**Scientist:** A valine in one of the target's loops offers an antibody both a hydrophobic side chain and a backbone to pair with. The target is a nuclear transport factor 2 family protein from Actinomycetota, possibly one domain of it: MPLDLPYPDDDDRSARAASLRSRDAVQAGDKERWLSLFTEDAVVADPVGPSVFDEVGDGHRGPDAIAAFWDAAIAPNSVHMDIYRSHAGANQVANVATVTTTLGDGSQAEIDIVAVYTIDETSGLIESMRAYWEMSAMRFRPAPTD

The starting binder is an antibody Fv: VH: QVQLQESGPGLVKPSETLSLTCTVSGFSLEHALLHWVRQAPGKGLEWLGVILGPKYESYNTPFTSRLTISVDTSKNQFSLKLSSVTAADTAVYYCARSQMSAIDHWGQGTLVTVSS VL: EIVLTQSPDFQSVTPKEKVTITCRASQSVKNTLHWYQQKPDQSPKLLIKHASTLESGIPSRFSGSGSGTDFTLTINSLEAEDAATYYCQQSLSSPETFGQGTKLEIK

Computed backbone of the complex, before any changes:
Amino acid sequence: MPLDLPYPDDDDRSARAASLRSRDAVQAGDKERWLSLFTEDAVVADPVGPSVFDEVGDGHRGPDAIAAFWDAAIAPNSVHMDIYRSHAGANQVANVATVTTTLGDGSQAEIDIVAVYTIDETSGLIESMRAYWEMSAMRFRPAPTD
Amino acid sequence: QVQLQESGPGLVKPSETLSLTCTVSGFSLEHALLHWVRQAPGKGLEWLGVILGPKYESYNTPFTSRLTISVDTSKNQFSLKLSSVTAADTAVYYCARSQMSAIDHWGQGTLVTVSS
Amino acid sequence: EIVLTQSPDFQSVTPKEKVTITCRASQSVKNTLHWYQQKPDQSPKLLIKHASTLESGIPSRFSGSGSGTDFTLTINSLEAEDAATYYCQQSLSSPETFGQGTKLEIK
Repeated sequence: MPLDLPYPDDDDRSARAASLRSRDAVQAGDKERWLSLFTEDAVVADPVGPSVFDEVGDGHRGPDAIAAFWDAAIAPNSVHMDIYRSHAGANQVANVATVTTTLGDGSQAEIDIVAVYTIDETSGLIESMRAYWEMSAMRFRPAPTD
Repeated sequence: QVQLQESGPGLVKPSETLSLTCTVSGFSLEHALLHWVRQAPGKGLEWLGVILGPKYESYNTPFTSRLTISVDTSKNQFSLKLSSVTAADTAVYYCARSQMSAIDHWGQGTLVTVSS
Repeated sequence: EIVLTQSPDFQSVTPKEKVTITCRASQSVKNTLHWYQQKPDQSPKLLIKHASTLESGIPSRFSGSGSGTDFTLTINSLEAEDAATYYCQQSLSSPETFGQGTKLEIK
């Protein structure tokens, strides 16, 4: 069963708190709020490695590349993330989660991931987000017919 | 260097199956959405369908009963089979790939004529 | 199915003019709309992705704007080499669809 993690207080600068702020912004479809969670030189790799979102697989570095990732992967869709385990250490957290994405046509894609967040401890902003998952493990469900 | 190249017969008889192959290089088929698009002479672009690995495929509505897209990763190829063709299927056929949902690379296109 | 309607179908243009091509979607495609250029006897070429992001290697005289249902491709100071047919395309919802095309010719 998913963890019931409380939404963090505004002054919580832990990596777990940063990960929950990121999830909330993504689930709300709030691009400006989501982008504000990252440092100026942050990297987003989702998934890590070459993919439909990242041909080279070096990650999306900096605000323009991270915004482009949002536009390609998040903006068209409705995203929901259930976190089952959350393991913090130093300025990092690893979350074991299931992401369910509802596509523009109403079909759904579901994937189990591990997402690792690294933060700048002074600001609490995300320096990197790295999600580990394989396209071959994705489960697709067609849009329901009425 | 990303490249896609269509191959197959340029002439197909009515009622037969149109079969085309796209050979790719410079990227992994597993990590790309692979499209077929056609263009009748003097007409616009018509999206036929897409495939992503073994788990996702989608076809344009008029073609769902007679179009199949398949992938052979060992040969760096993906293919199109369109059954029961008529003169209305005469077109230039493009294979293409998309990254970040936009089609960023296209093959040169191959003309297929359906004629007796 | 989302229908994309471009305007105009055809325009005869003079070099150095500003050219505007519109694309209207029958329902929202959010920002998931792309623009392509196709010169005679050539494959299409991606110009603009996600409504407004210029593809690498495309001249800055091209720009895109809009979201939802109404989108615009702008060519600021047209060049002779820009004579081509332009297509919008949505990839939000399957089946993916193209507009009918806008042909630009040089006067």

How do they meet?

**Colleague:** The structures, like every shift in binding, come from computation rather than measurement. Numbering is sequential along each chain, with H: for heavy, L: for light and no prefix for the target.

That valine, V52, forms backbone hydrogen bonds with H:H31 and H:M100. H:R97 makes a salt bridge with E55, while CDR-H2 covers M135, S136 and F140. The light chain lies against D71, A72, P76 and G104.

**Scientist:** What happens to a candidate with H:K55S, H:R97E, L:N31Q and L:S93D?

**Colleague:** Predicted affinity falls sharply. In the parent sequence, our running best, H:K55 touches S136, H:R97 pairs with E55, L:N31 hydrogen-bonds to D71 and L:S93 grazes G104 and D105. The candidate cannot be placed reliably. New acids near E55 and D105 could be repelled, but no single substitution can be blamed.

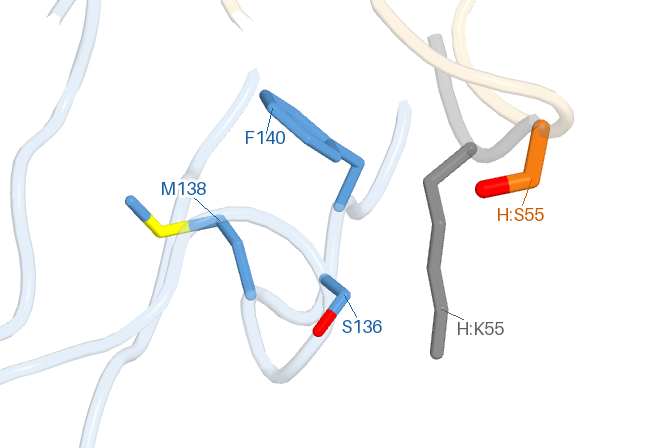
H:K55S is overlaid on the earlier pose, with the old side chain gray, the new one orange and target residues S136, M138 and F140 blue. These views use one predicted model apiece and draw its polar contacts as dashes; a bond that most other predictions lack is treated as absent in the text.

**Scientist:** And H:S101N, in CDR-H3?

**Colleague:** It is predicted to boost binding greatly, and enters the parent sequence. Serine has no steady partner, whereas the longer asparagine reaches A72, perhaps filling a gap beside that helix. L:S93 also settles against G104, though L:K30 loses its hydrogen bond to the P76 backbone.

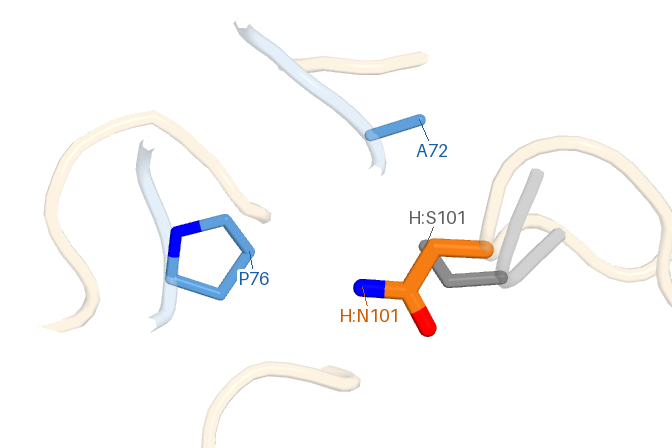
H:S101N is shown with target residues A72 and P76.

**Scientist:** What about H:L52Y, in CDR-H2?

**Colleague:** Predicted affinity is about level, so leucine stays. Both side chains rest on V52 and M135, suggesting that this hydrophobic patch accepts a ring without rewarding it.

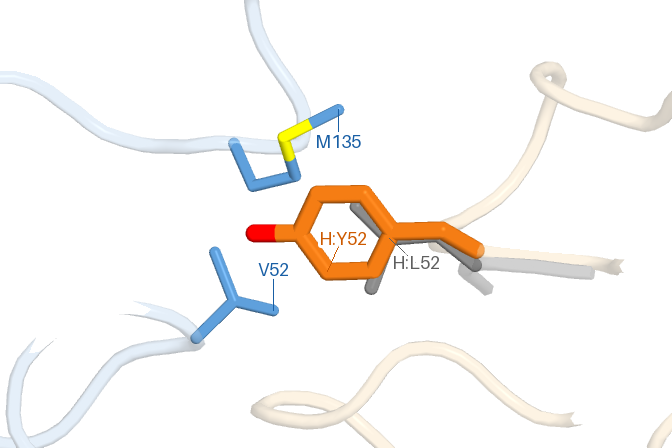
H:L52Y appears beside target residues V52 and M135.

**Scientist:** Suppose H:G26V, H:L52V, H:Y56L and L:S94R come together?

**Colleague:** They are expected to hurt badly. H:V52 keeps M135 but no longer reaches the target's V52, while H:L56 still meets F140. H:V26 loses glycine's faint touch on E55, and L:R94 loses serine's contact with D105. Thinner packing may contribute, though the effects cannot be separated.

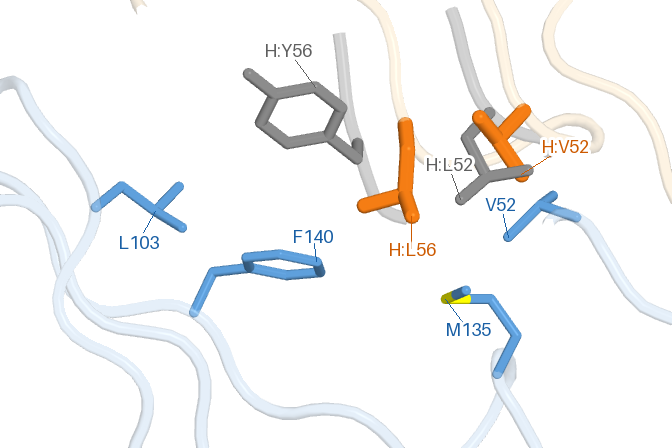
H:L52V and H:Y56L are drawn with target residues V52, L103, M135 and F140.

**Scientist:** How does L:S93D fare alone?

**Colleague:** It is predicted to destabilize the complex severely. This CDR-L3 serine sits against G104, which aspartate only brushes, and L:H50 comes away from D71 and A72. Repulsion from nearby D105 is a plausible cause.

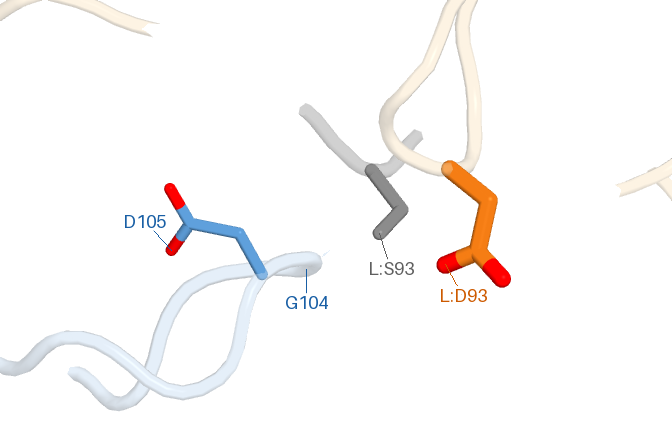
L:S93D is shown with target residues G104 and D105.

**Scientist:** What does H:R97N do in CDR-H3?

**Colleague:** That candidate is far inferior by the score. Arginine's long, positive side chain pairs with E55, which a short, neutral asparagine probably cannot match. No dependable structure emerges to show the new contacts.

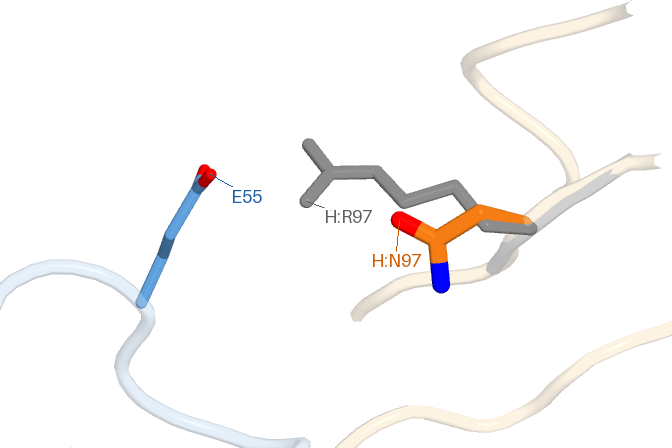
H:R97N is overlaid on the earlier pose beside target residue E55.

**Scientist:** And L:T32A, in CDR-L1?

**Colleague:** It is expected to hurt. Threonine grazes P76, while alanine has no lasting contact. Its neighbours' hydrogen bonds also shift: L:K30 moves from the backbone of A75 to that of P76, and L:N31 switches to the backbone of D71. Threonine may therefore help position the loop.

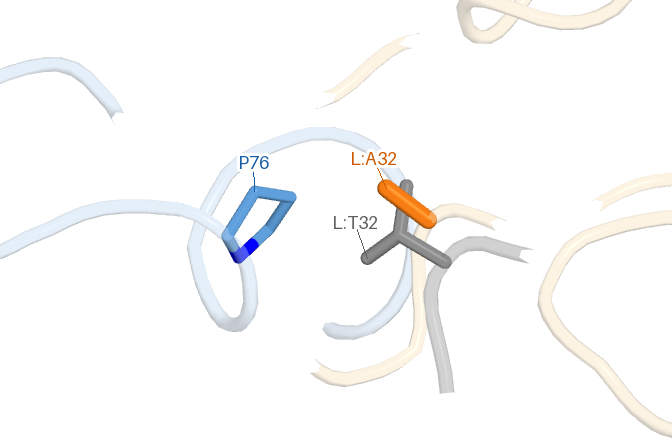
L:T32A appears with target residue P76.

**Scientist:** What comes of L:L92F, in CDR-L3?

**Colleague:** Predicted affinity rises, and phenylalanine joins H:N101 in the parent sequence. Leucine at this stage rests only on P76, whereas the ring spans P76 and G104. A broad, flat face likely suits proline and the exposed backbone of glycine.

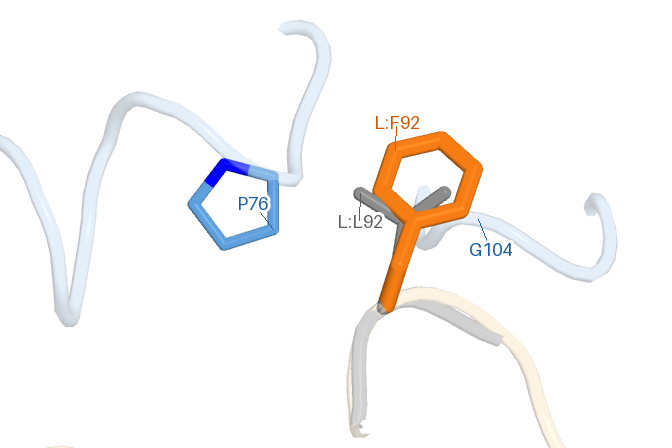
L:L92F is drawn with target residues P76 and G104.

**Scientist:** How about H:Q99L, in CDR-H3?

**Colleague:** It is about equal by the score, so glutamine remains. Leucine keeps the contacts with V52 and E55 but gives up a hydrogen bond to the S51 backbone. New packing, of H:M100 against F69 and L:K30 against P76, may compensate.

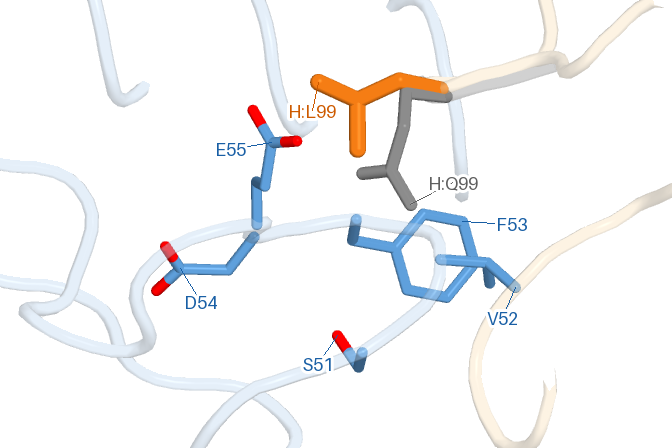
H:Q99L is shown along the target's S51 to E55 stretch.

**Scientist:** Does H:H31N, in CDR-H1, change anything?

**Colleague:** It is expected to make little difference and is not kept. Asparagine loses P50 but retains S51 and the backbone hydrogen bond with V52, an interaction that does not use the histidine ring.

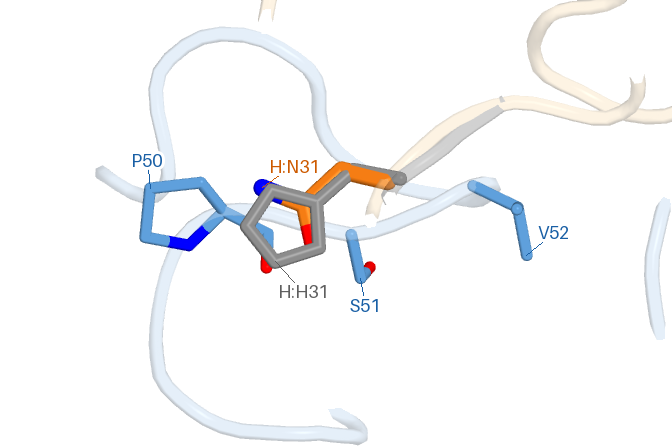
H:H31N appears with target residues P50, S51 and V52.

**Scientist:** And H:K55I, in CDR-H2?

**Colleague:** Predicted binding hardly moves, and lysine stays. In the current parent sequence it hydrogen-bonds to the S136 backbone and leans on F140. Isoleucine instead lies against M135 and S136, apparently an even trade.

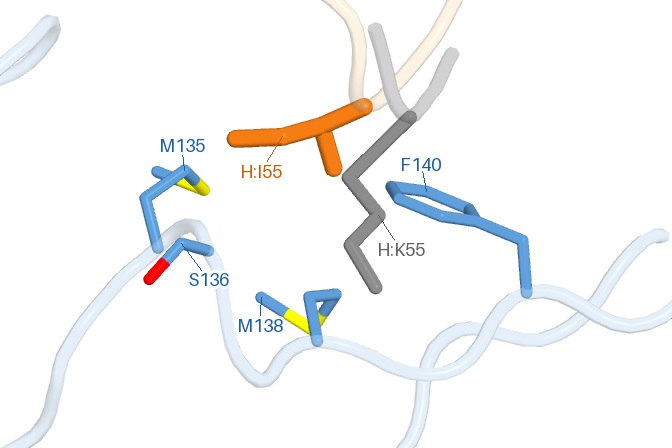
H:K55I is drawn with target residues M135, S136, M138 and F140.

**Scientist:** What follows from L:F92N?

**Colleague:** It is predicted to diminish binding greatly. Asparagine still meets P76 but loses G104. Since phenylalanine also outranks leucine, this position seems to reward both breadth and hydrophobicity.

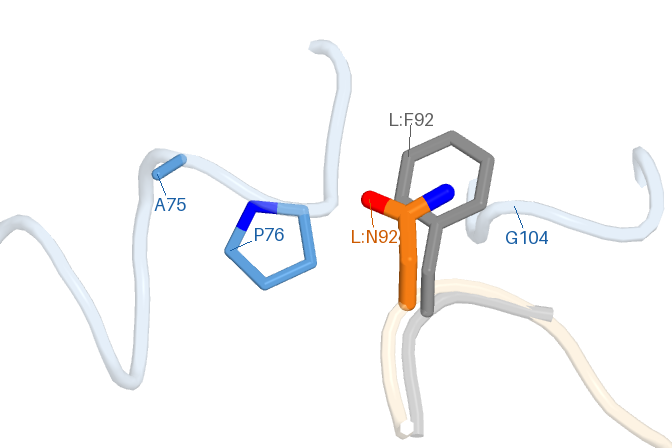
L:F92N is shown with target residues A75, P76 and G104.

**Scientist:** What if we combine H:A32G, H:Y56F, H:R97Y and L:S94K?

**Colleague:** Predicted affinity falls steeply. H:G32 grazes V52 as alanine does, and H:F56 keeps F140. However, H:Y97 replaces the E55 salt bridge with a glancing contact, L:K94 only skims D105, and H:H31 loses its backbone bond with V52. The lost charge pair is a reasonable suspect, although this candidate does not isolate it.

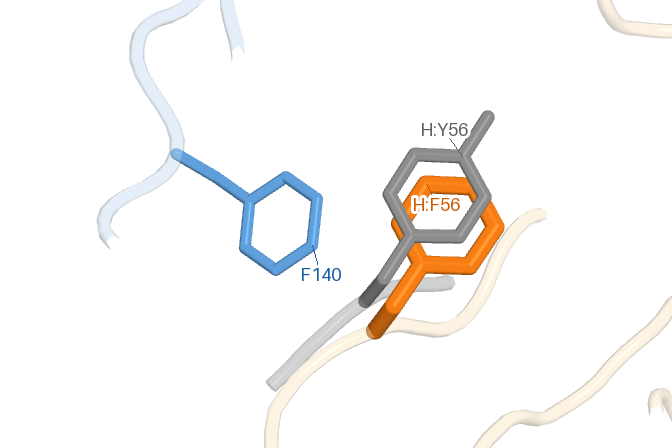
H:Y56F appears beside target residue F140.

**Scientist:** And H:H31M, H:L52I, H:Y56M and L:H50K together?

**Colleague:** The set is predicted to destabilize the complex greatly. The original heavy-chain residues cover P50 through V52, M135 and F140, while L:H50 meets D71 and A72. With no trustworthy placement for the candidate, contacts cannot explain the drop.

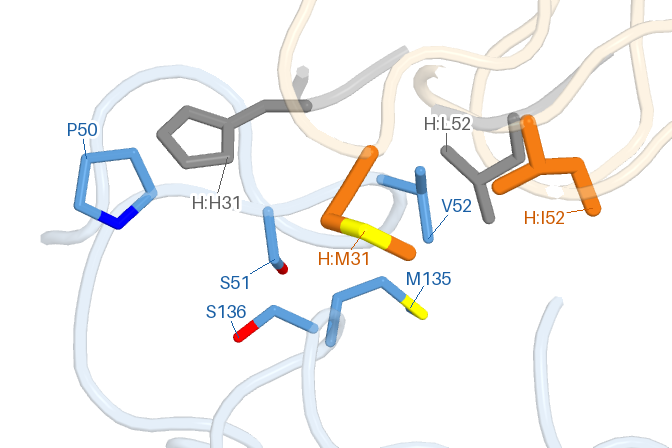
H:H31M and H:L52I are overlaid on the earlier pose with target residues P50, S51, V52, M135 and S136.

**Scientist:** How does H:R97N behave now that L:F92 is present?

**Colleague:** Again it is expected to hurt badly. This time there is a modelled structure, and asparagine holds no steady contact with the target. H:L33 gains contact with V52, which seems a poor exchange for the E55 salt bridge.

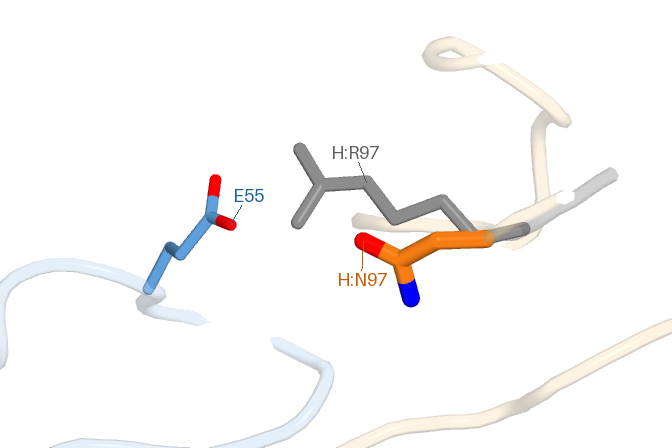
H:R97N is drawn with target residue E55.

**Scientist:** What about L:K30V, in CDR-L1?

**Colleague:** By the score, it is far inferior. Lysine donates a hydrogen bond to the A75 backbone, which valine's side chain cannot do. That explanation is tentative, because the candidate's binding geometry is unresolved.

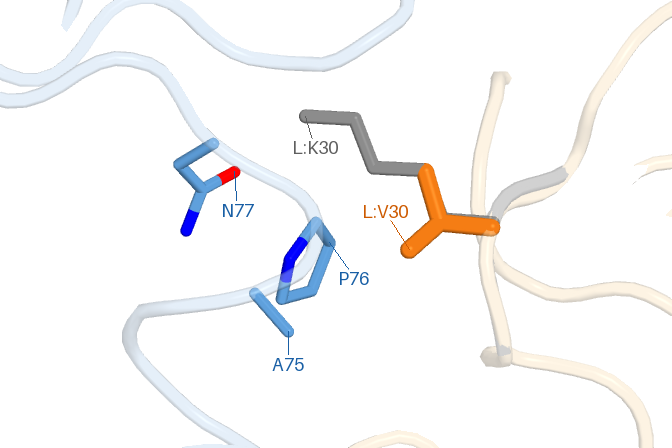
L:K30V is overlaid on the earlier pose with target residues A75, P76 and N77.

**Scientist:** What happens with H:Q99L, L:N31I, L:T53S and L:S93A?

**Colleague:** Together they are predicted to stabilize the complex, and all enter the parent sequence. L:I31 trades a hydrogen bond to D71 for packing against D71 and A75. L:A93 keeps G104 and adds D105, while L:S53, like the threonine, has no steady partner. H:L99 retains E55 but lets go of S51 and V52. Elsewhere, H:M100 gains F69, L:K30 gains P76 and H:N101 leaves A72.

Added nonpolar packing may explain the gain. H:Q99L alone changes little, so the light-chain substitutions probably contribute, but none can be credited individually.

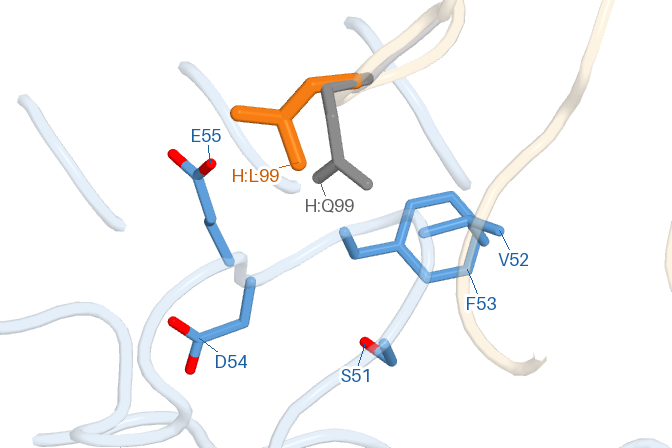
H:Q99L is shown with target residues S51, V52, F53, D54 and E55.

**Scientist:** Which design is best overall?

**Colleague:** That last candidate, which is far superior to the start by the score and has a confidently predicted interface. It carries H:Q99L, H:S101N, L:N31I, L:T53S, L:L92F and L:S93A: VH: QVQLQESGPGLVKPSETLSLTCTVSGFSLEHALLHWVRQAPGKGLEWLGVILGPKYESYNTPFTSRLTISVDTSKNQFSLKLSSVTAADTAVYYCARSLMNAIDHWGQGTLVTVSS VL: EIVLTQSPDFQSVTPKEKVTITCRASQSVKITLHWYQQKPDQSPKLLIKHASSLESGIPSRFSGSGSGTDFTLTINSLEAEDAATYYCQQSFASPETFGQGTKLEIK

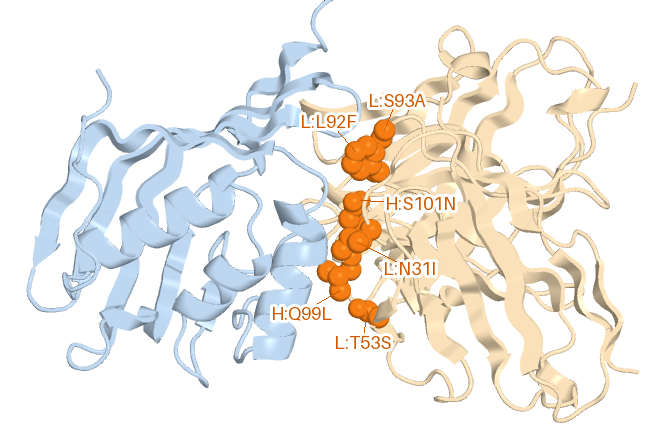
The whole final complex shows the target in pale blue and the binder in pale orange, with side chains that differ from the start as orange spheres.

**Scientist:** So what does this target want from a binder?

**Colleague:** On the heavy chain, the predictions favor a long, positive H:R97 opposite E55, and asparagine over serine at H:101, though its A72 contact does not persist. The best model keeps H:H31 and H:M100 paired with the V52 backbone, and the methionine nestled among F53, H60, A68, F69 and A72. Bulky H:L52 covers V52 and M135, and H:Y56 meets F140. Positions H:31, H:52, H:55 and H:99 each tolerate an alternative.

On the light chain, they favor aromatic L:F92 across P76 and G104, with L:K30 and L:T32 preserved beside P76. Nonpolar L:I31 and small L:A93 are supported only as part of a group. They disfavor removing the E55 salt bridge, placing an acid at L:93 near D105, shortening L:K30 to valine, or putting a small polar side chain at L:92.